Student: A glutamine on one strand of the target stands out, touched by neighboring light-chain residues. The target is the biotin-containing subunit of methylcrotonyl-CoA carboxylase from the Bacteroidota/Chlorobiota group, or possibly one domain of it: MKLSYKGKILDVESENGLLKVDGTTTPVEIEKCSENILKIKLDGFERTVYIANDNKYAYVFIDGEQYTFQQIDESIEIDETRAETVKNEEQIKPPMPGSVVKLLVQQGQSVEEGAPIIVVEAMKMEITLYSSISGVVTEINVEPGQQVDSDKTLVVIKRNENA

The starting binder is an antibody Fv: VH: EVQLQQSGAELVKPGASVKLSCTASGFIFTSRSAHWVKQRPEQGLEWIGRINLRDGRTKYDPKFQGKATITADTSSNSAYLQLSSLTSEDTAVYYCSRRDDHYSMHYWGQGTLVTVSA VL: DIQMTQSPSSLSASLGGKVTITCKASQDVFTNVAWYQHKPGKGPRLLIHYAEMLPPGIPSRFSGSGSGRDYSFSISNLEPEDIATYYCLQFNGLRTFGGGTKLEIK

Here is the predicted structure of the unmutated complex.
Amino acid sequence: MKLSYKGKILDVESENGLLKVDGTTTPVEIEKCSENILKIKLDGFERTVYIANDNKYAYVFIDGEQYTFQQIDESIEIDETRAETVKNEEQIKPPMPGSVVKLLVQQGQSVEEGAPIIVVEAMKMEITLYSSISGVVTEINVEPGQQVDSDKTLVVIKRNENA
Amino acid sequence: EVQLQQSGAELVKPGASVKLSCTASGFIFTSRSAHWVKQRPEQGLEWIGRINLRDGRTKYDPKFQGKATITADTSSNSAYLQLSSLTSEDTAVYYCSRRDDHYSMHYWGQGTLVTVSA
Amino acid sequence: DIQMTQSPSSLSASLGGKVTITCKASQDVFTNVAWYQHKPGKGPRLLIHYAEMLPPGIPSRFSGSGSGRDYSFSISNLEPEDIATYYCLQFNGLRTFGGGTKLEIK
């Protein structure tokens, strides 16, 4: 699988307790404690890793630091001949239940694909949620401090190719 | 490491056209926009327009409508700026820029000098 | 069309000092403001995005703030490498640069 981190593409494979990143192989033990919590053992050190995913990003918290990786869908080039079904809007939802920390946008604001929209806190992680489309913020359905679950639409962005 | 390489300096006559290029290396295919920016001598930066590299859609500052044409070739990871009906007002350094995952206009080329002289 | 009025057009300051540059938009730009450093012979460098956010690798002595139409950018603990021209950019829709601020350090 391929991940993007700060503009760098990483070729990542995992098989039989071995992690391979761009051809470099590292032994790792992974125990899934829950849907969002892993314990890993690397070089004799055990760490707790908090994870969350959406369709485009993987969010990782380890050793007091947060990392965001973009998942690269190599099938995009295979799909370039079909009519791309593009939704007219995106509904920003938390990847796991938590609370709203802050809003980074206002109603009426133009945002680009990749723009930071809202920060939520879950399992002591602060997770920044980003727009997957370019558009205009048409709805903000939450306030800072509000408890939300994973099905709550926090922000709605209407597609606008000029944004 | 992402790098943007722009084509070399151009010396052209009034009324001619010129086509500038900008090629990315080390660049991931998820970057969707390329921008062009003009800087005249003793003046600041002016945004010309952008192209969406996935679908080819363009947007221009109204001042450059009819002057500038932005195109792209995704197979070579390149964007182009064509300037038509050149005048002395078109003498400038032209920069290309491309977005990062979360930051618009993050990577920049070295600039291309276009000199329009009789 | 959104205009960006940047002030001052030039300034001079001492090493280790602090400077502040402002930009006023002709209408609300919803924190869609970036700040760039530009040195002769090089492409511009992004310093601040969304009015206050520092991209990775940008020193914390650079800072930005603002909302609505009014935005400011500051450099603290000035270093010789900070000699440059600085530009604001609004990107709420189209893009418009401010007029630029030339910084000299004595």
């Amino acid at each position: 699988m391929k991940l993007s981190y700060k503009g760098k593409i990483l070729d990542v494979e995992s098989e039989n307790g071995l992690l391979k990143v761009d051809g470099t192989t590292t032994p790792v033990e992974i125990e899934k404690c829950s849907e969002n919590i892993l314990k890993i053992k690397l070089d004799g050190f055990e760490r707790t890793v908090y994870i969350a995913n959406d369709n485009k990003y993987a969010y990782v918290f380890i050793d007091g630091e947060q990392y965001t990786f973009q998942q690269i869908d190599e099938s995009i080039e295979i799909d370039e001949t079909r009519a791309e079904t593009v939704k007219n809007e995106e509904q920003i939802k938390p990847p796991m239940p938590g609370s709203v920390v802050k809003l980074l946008v206002q109603q009426g604001q133009s945002v680009e694909e990749g723009a930071p929209i809202i920060v939520v806190e879950a399992m002591k992680m602060e997770i920044t949620l980003y727009s997957s489309i370019s558009g205009v913020v048409t709805e903000i359905n939450v306030e800072p401090g509000q408890q939300v679950d994973s099905d709550k639409t926090l922000v709605v962005i209407k597609r606008n190719e000029n944004a | 490491e992402v790098q943007l390489q722009q084509s070399g300096a151009e010396l052209v006559k009034p009324g001619a056209s010129v086509k500038l290029s900008c090629t990315a290396s080390g660049f991931i295919f998820t970057s969707r926009s390329a921008h062009w920016v003009k800087q005249r001598p003793e003046q600041g930066l002016e945004w010309i327009g952008r192209i969406n590299l996935r679908d080819g859609r363009t947007k221009y500052d109204p001042k450059f409508q009819g002057k500038a044409t932005i195109t792209a070739d995704t197979s070579s990871n390149s964007a182009y700026l064509q300037l038509s009906s050149l005048t002395s007002e078109d003498t400038a350094v032209y920069y290309c820029s491309r977005r990062d995952d979360h930051y618009s206009m993050h990577y920049w080329g070295q600039g291309t000098l276009v000199t329009v002289s009789a | 069309d959104i205009q960006m009025t940047q002030s001052p057009s030039s300034l001079s300051a001492s090493l280790g000092g602090k400077v502040t540059i402002t930009c006023k938009a002709s209408q609300d730009v919803f924190t869609n403001v970036a700040w760039y450093q530009h040195k002769p012979g090089k492409g511009p460098r992004l310093l601040i995005h969304y009015a206050e956010m520092l991209p990775p690798g940008i020193p914390s002595r650079f800072s930005g703030s603002g909302s609505g139409r009014d935005y400011s950018f500051s450099i603290s603990n000035l270093e010789p490498e900070d000699i440059a021209t600085y530009y604001c950019l609004q990107f709420n829709g189209l893009r418009t640069f401010g007029g630029g601020t030339k910084l000299e350090i004595k």

Tutor: Every structure and outcome here comes from computer prediction, not measurement. H: and L: mark the antibody's heavy and light chains, each numbered sequentially; residues without a prefix are the target's.

Student: In CDR-H3, H:Arg99 forms a salt bridge with Glu112 and hydrogen-bonds to the Glu113 backbone. Does H:p.Arg99Gly loosen the hold?

Tutor: No, the predicted hold is about the same. Glycine makes no lasting contact, so the arginine seems dispensable, perhaps because H:Ser104 and L:Arg95 also engage Glu112.

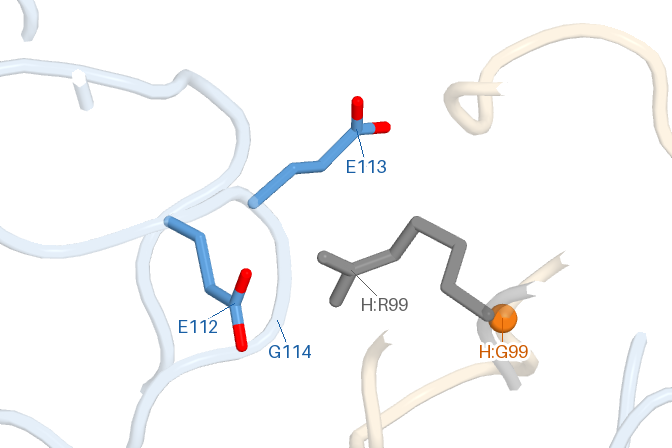
H:p.Arg99Gly beside Glu112, Glu113 and Gly114, with the old side chain gray, the new one orange and the target blue. In every panel, a dashed line is a polar contact in that particular model; some don't hold up in repeat predictions, and the text doesn't count them.

Student: L:Asn92, in CDR-L3, hydrogen-bonds to the Ser110 backbone. Which way, if any, does L:p.Asn92Gln move binding?

Tutor: Sharply upward in the prediction, making this the best design so far. Glutamine hydrogen-bonds to the backbones of Gly108 and Ser110 and to Ser110's side chain, and rests against Gln109 and Ser110. Its own backbone bonds to Ser110 too. The extra methylene probably lets the same amide chemistry reach further along the strand.

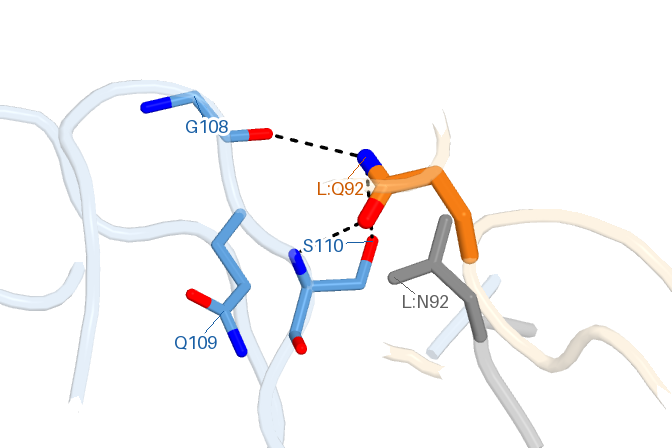
L:p.Asn92Gln with Gly108, Gln109 and Ser110.

Student: H:Arg54 in CDR-H2 has no stable contact, while L:Asn32 in CDR-L1 hydrogen-bonds to Gln109 and the Ser110 backbone. Is H:p.Arg54Glu + L:p.Asn32Gly a gain or a loss?

Tutor: A large predicted loss. Neither new residue holds the target, the binder shifts, and L:Phe30 leaves Gly108. Losing the asparagine's amide is the likelier cause, though the charge reversal may contribute.

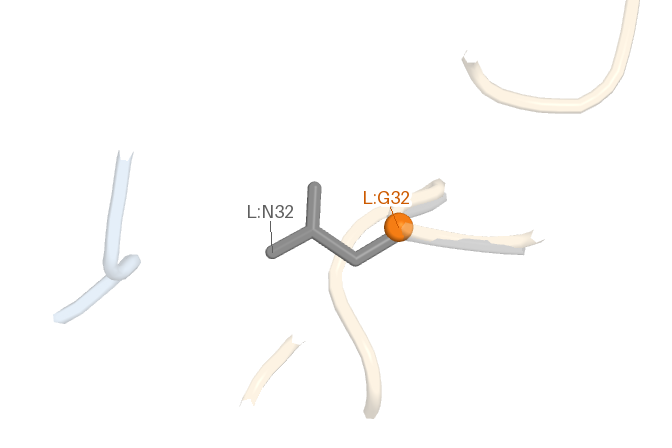
L:p.Asn32Gly, with the old binder laid onto the new pose and no target residue close enough to draw.

Student: H:Lys59 hydrogen-bonds to Asn162, and L:Thr31 grazes Gln106 and Gln109. Does H:p.Lys59Arg + L:p.Thr31Met outperform the best design so far?

Tutor: No, they are predicted to perform alike. Arginine forms a salt bridge with Glu161, methionine only brushes Gln106, and the pose moves. H:His102 loses its bond to the Gly114 backbone, so gains and losses may cancel.

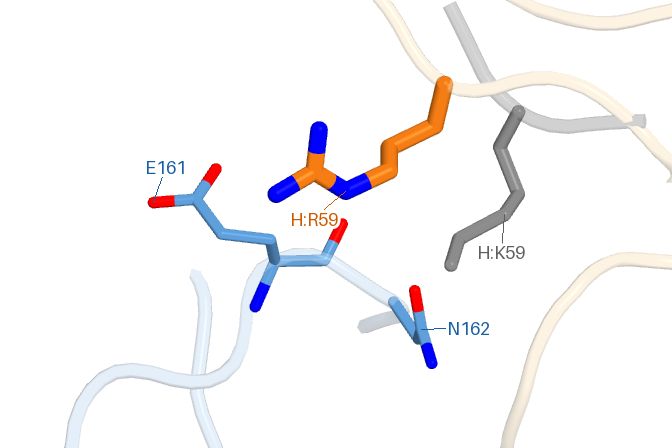
H:p.Lys59Arg with Glu161 and Asn162.

Student: L:Arg95 forms a salt bridge with Glu112. Would L:p.Arg95Tyr bind better or worse?

Tutor: Neither; modelled binding is about the same. Tyrosine hydrogen-bonds to Glu112, which suggests that a neutral donor serves here as well as a positive charge.

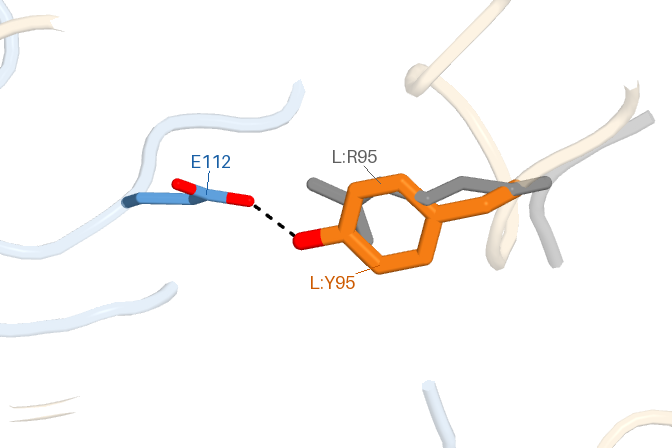
L:p.Arg95Tyr with Glu112.

Student: H:Ser104, in CDR-H3, hydrogen-bonds to that same glutamate. Does H:p.Ser104Lys bind more tightly?

Tutor: No, far less tightly by prediction. No reliable binding arrangement emerges, so contacts cannot explain it. Possibly another positive charge sits badly where H:Arg99 and L:Arg95 already surround Glu112.

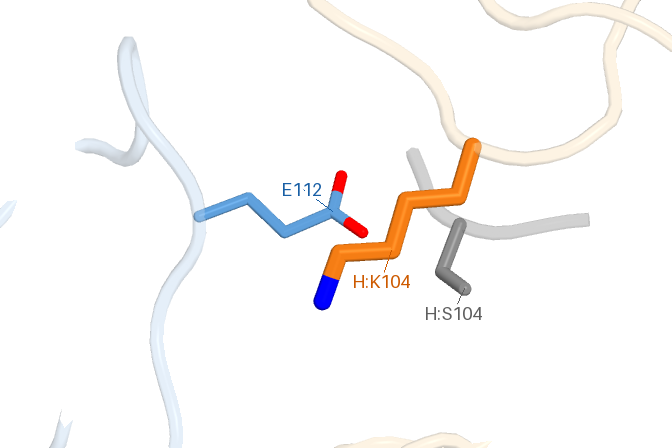
H:p.Ser104Lys with Glu112.

Student: L:Tyr50, in CDR-L2, lies against Pro116. Does L:p.Tyr50Ala weaken the hold?

Tutor: No, the computed hold is essentially unchanged. Alanine loses the contact, and the binder resettles with L:Leu94 and L:Arg95 reaching Asn162. The ring appears optional, perhaps because those contacts compensate.

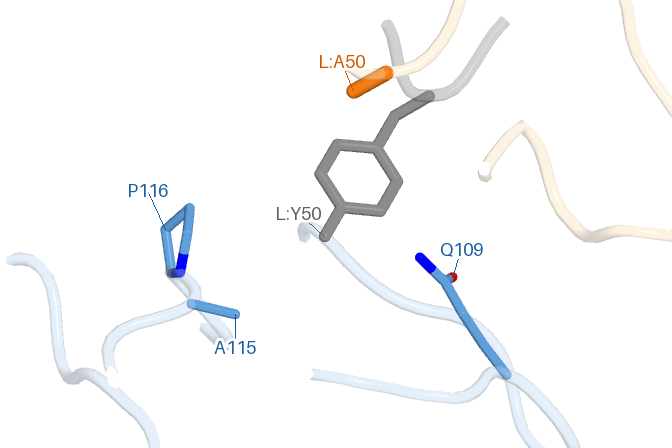
L:p.Tyr50Ala with Gln109, Ala115 and Pro116.

Student: L:Asn32 presses on Gln109 and hydrogen-bonds to it and to the Ser110 backbone. In what direction does L:p.Asn32Gln take binding?

Tutor: Steeply downward, the prediction says. Glutamine only skims those residues and the pose shifts, with L:Phe30 and L:Gln92 both losing Gly108. The lengthening that helps at L:92 apparently misplaces the amide here. Together with the glycine variant, this suggests a need for an amide at asparagine's reach.

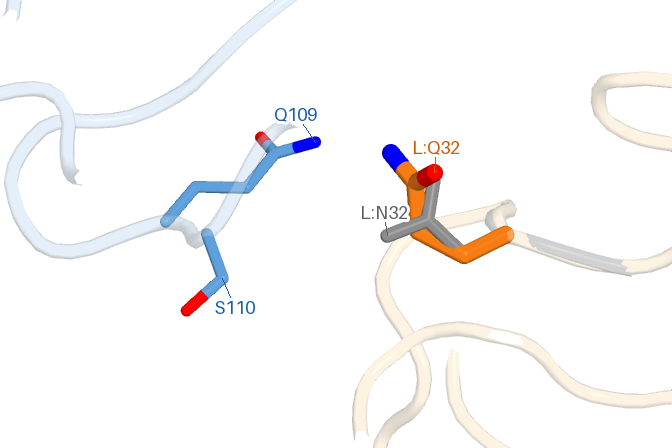
L:p.Asn32Gln with Gln109 and Ser110, the old binder laid onto the new pose.

Student: With H:Ser104 bonded to Glu112 and L:Tyr50 against Pro116, is H:p.Ser104Tyr + L:p.Tyr50Met a gain or a loss?

Tutor: Seemingly a wash for predicted binding. The new tyrosine lies on Glu112 and hydrogen-bonds to its backbone, while methionine grazes Gln109. H:His102 loses Gly114 and Tyr130, but H:Lys59 gains a salt bridge with Glu161. Bulk alone therefore seems not to explain lysine's result at H:104.

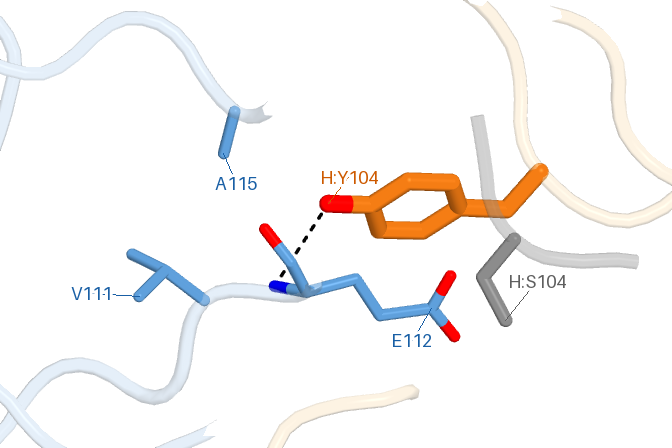
H:p.Ser104Tyr with Val111, Glu112 and Ala115.

Student: H:Arg99 holds Glu112 and Glu113. L:Phe30 covers Gln106, Gly108 and Gln109, and its backbone bonds to Gln109. Does H:p.Arg99Thr + L:p.Phe30Val outperform the best design so far?

Tutor: No, it is expected to underperform by a wide margin. Threonine makes no lasting contact. Valine touches the same residues as phenylalanine but loses the backbone bond, and the binder shifts. Since glycine is tolerated at H:99, suspicion falls on losing the broad aromatic ring, although neither substitution appears alone.

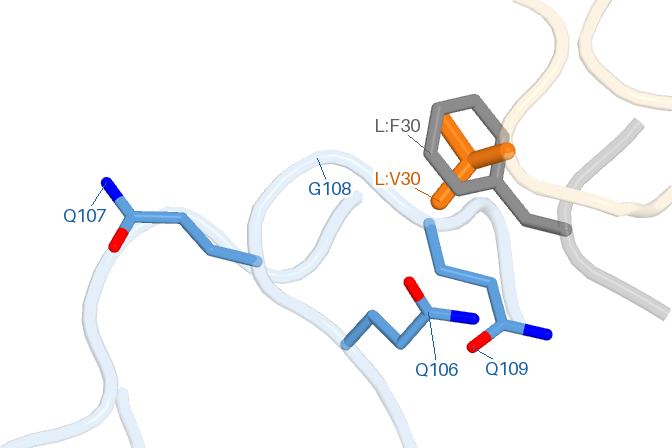
L:p.Phe30Val with Gln106, Gln107, Gly108 and Gln109.

Student: H:Ser104 bonds to Glu112, and L:Phe91 just brushes Ser110. Would H:p.Ser104Arg + L:p.Phe91His bind better or worse?

Tutor: Worse, as modelled. Arginine forms a salt bridge with Glu112, and histidine still only brushes Ser110, so the contacts don't explain the drop. It fits lysine's hint that H:104 dislikes positive charge, but histidine could share the blame.

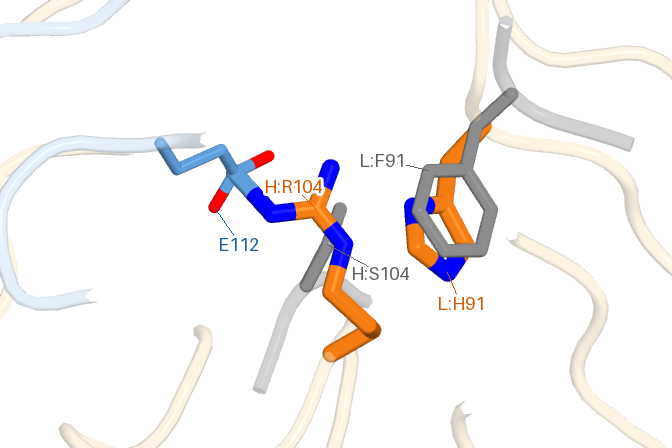
H:p.Ser104Arg + L:p.Phe91His with Glu112.

Student: H:Arg32, in CDR-H1, forms a salt bridge with Glu113, while H:Arg99 pairs with Glu112 and bonds to the Glu113 backbone. Does H:p.Arg32His + H:p.Arg99Lys bind more tightly?

Tutor: Yes, more tightly in the prediction, and it becomes the best design so far, keeping L:Gln92. Histidine only grazes Glu113, and lysine retains the backbone bond. Both salt bridges go, so these contacts don't account for the gain. Less crowding of positive charge is one possibility, and neither substitution can take sole credit.

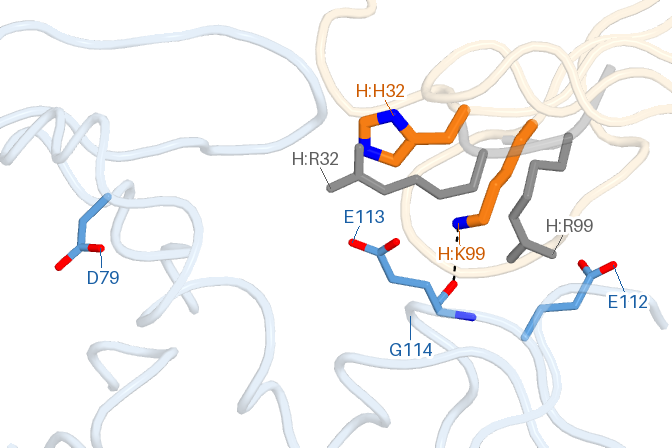
H:p.Arg32His + H:p.Arg99Lys with Glu112, Glu113 and Gly114.

Student: H:Arg57 now skims Glu161, and L:Gln92 grips the strand from Gly108 to Ser110. Does H:p.Arg57Thr + L:p.Gln92Lys reduce the hold?

Tutor: Yes, the predicted hold is much reduced. Threonine has no stable contact. Lysine bonds to the Gly108 backbone, but only its main chain still bonds to Ser110, and L:Phe30 and L:Asn32 lose their hydrogen bonds to Gln109. Lysine is the likelier cause: its side chain only donates hydrogen bonds, whereas an amide also accepts them.

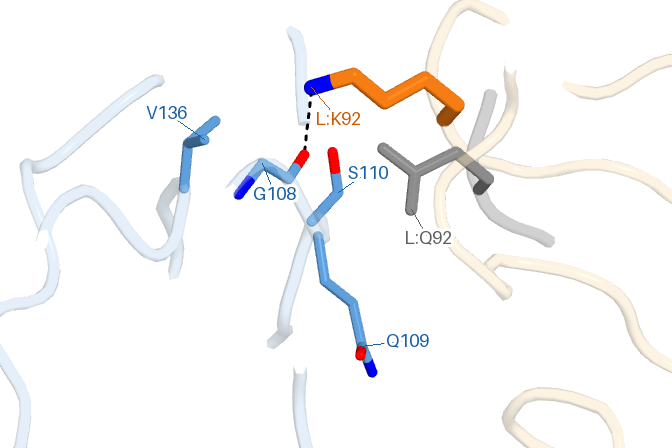
L:p.Gln92Lys with Gly108, Gln109 and Ser110.

Student: H:Thr30 lightly touches Ser4 and Gln70, and H:Asp101 skims Tyr5, Lys6, Gly7, Glu113 and Gly114. Which way does H:p.Thr30Ala + H:p.Asp101Phe move binding?

Tutor: Computed binding stays put. Alanine loses contact, while phenylalanine settles against Tyr57, Gln70, Glu113 and Gly114, and L:Met53 leaves Leu104. There seems to be room for a ring, but no net reward in this pairing.

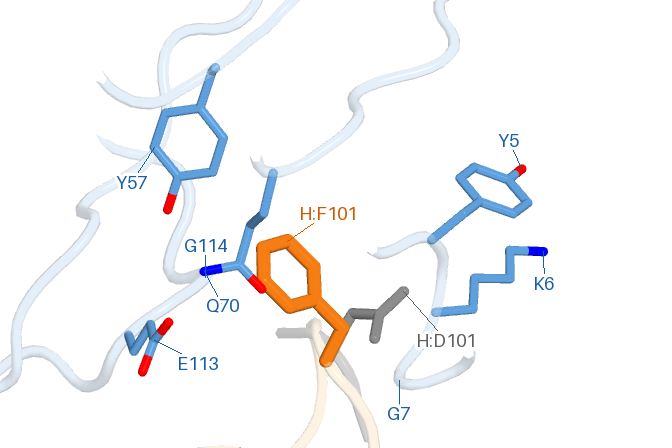
H:p.Asp101Phe with Tyr57, Gln70, Glu113 and Gly114.

Student: H:Ile28 grazes Gly7, and H:Asn52 has no lasting contact. Is H:p.Ile28Tyr + H:p.Asn52Tyr a gain or a loss?

Tutor: Neither, going by the prediction. H:Tyr28 brushes Ile72, H:Tyr52 hydrogen-bonds to the Ala163 backbone, and L:Met53 again leaves Leu104. A bond to the target's terminal residue, which is probably mobile, may be worth little.

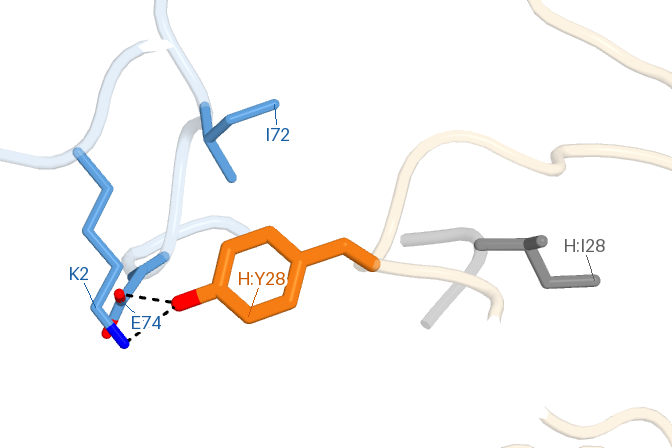
H:p.Ile28Tyr with Lys2, Ile72 and Glu74, the old binder laid onto the new pose.

Student: H:Asn52 is unengaged, and H:Arg57 just reaches Glu161. Does H:p.Asn52Arg + H:p.Arg57Tyr outperform the best design so far?

Tutor: No, their expected binding is alike. H:Arg52 forms a salt bridge with Glu161 and hydrogen-bonds to Asn162, while H:Tyr57 rests on Asn162 and bonds to its backbone. Again, extra contacts with the tail seem to add little.

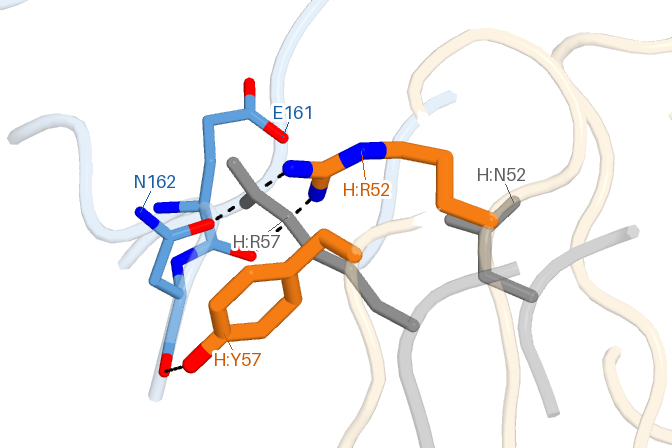
H:p.Asn52Arg + H:p.Arg57Tyr with Glu161 and Asn162.

Student: Would H:p.Arg57Tyr alone, replacing that light touch on Glu161, bind better or worse?

Tutor: About the same, as predicted. Tyrosine lies against Glu161. The arginine appears unnecessary, which supports, without proving, that L:Lys92 causes the loss in the trial with threonine here.

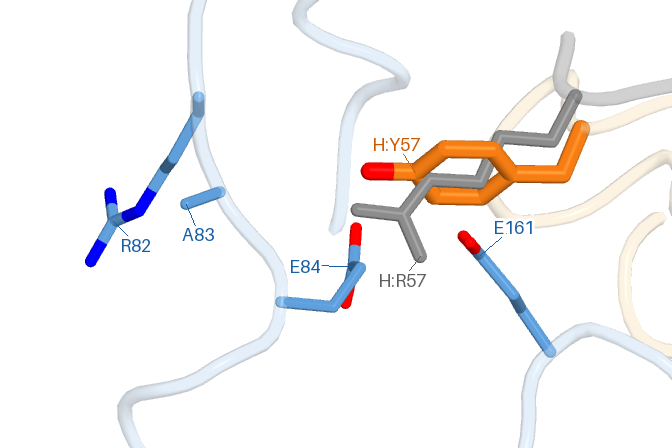
H:p.Arg57Tyr with Glu161, Arg82, Ala83 and Glu84, the old binder laid onto the new pose.

Student: Which design is best overall?

Tutor: The one carrying H:p.Arg32His + H:p.Arg99Lys + L:p.Asn92Gln. It is predicted to bind far better than the start, with moderate confidence in the modelled interface. Its sequence is: VH: EVQLQQSGAELVKPGASVKLSCTASGFIFTSHSAHWVKQRPEQGLEWIGRINLRDGRTKYDPKFQGKATITADTSSNSAYLQLSSLTSEDTAVYYCSRKDDHYSMHYWGQGTLVTVSA VL: DIQMTQSPSSLSASLGGKVTITCKASQDVFTNVAWYQHKPGKGPRLLIHYAEMLPPGIPSRFSGSGSGRDYSFSISNLEPEDIATYYCLQFQGLRTFGGGTKLEIK

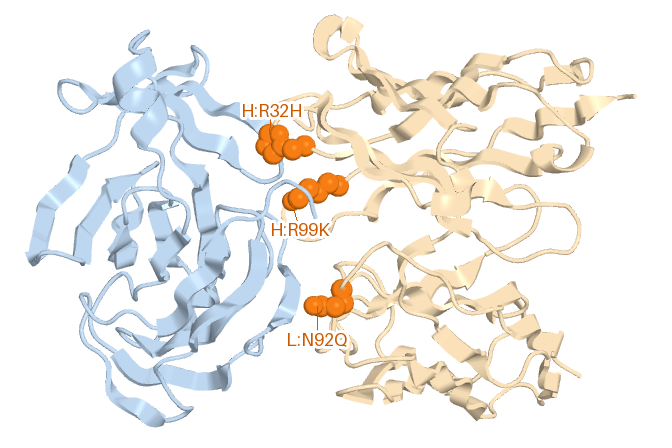
The whole final complex, with the target pale blue, the binder pale orange and side chains that differ from the start as orange spheres.

Student: What does this target want from a binder?

Tutor: Above all, the predictions favor a precise fit to the Gly108–Gln109–Ser110 strand. That means neutral amides of particular lengths, glutamine at L:92 and asparagine at L:32, and probably an aromatic ring at L:30. Beside Glu112 and Glu113, they favor a neutral hydrogen-bonding residue at H:104, a donor at L:95, and histidine at H:32 combined with lysine at H:99. L:50 and the CDR-H2 positions facing the Glu161–Ala163 tail look tolerant.

They argue against resizing L:Asn32, against lysine at H:104 and probably arginine there, and probably against lysine at L:92 or valine at L:30. Adding salt bridges to the target's glutamates brings no predicted benefit in these trials, so amide placement along the strand comes first.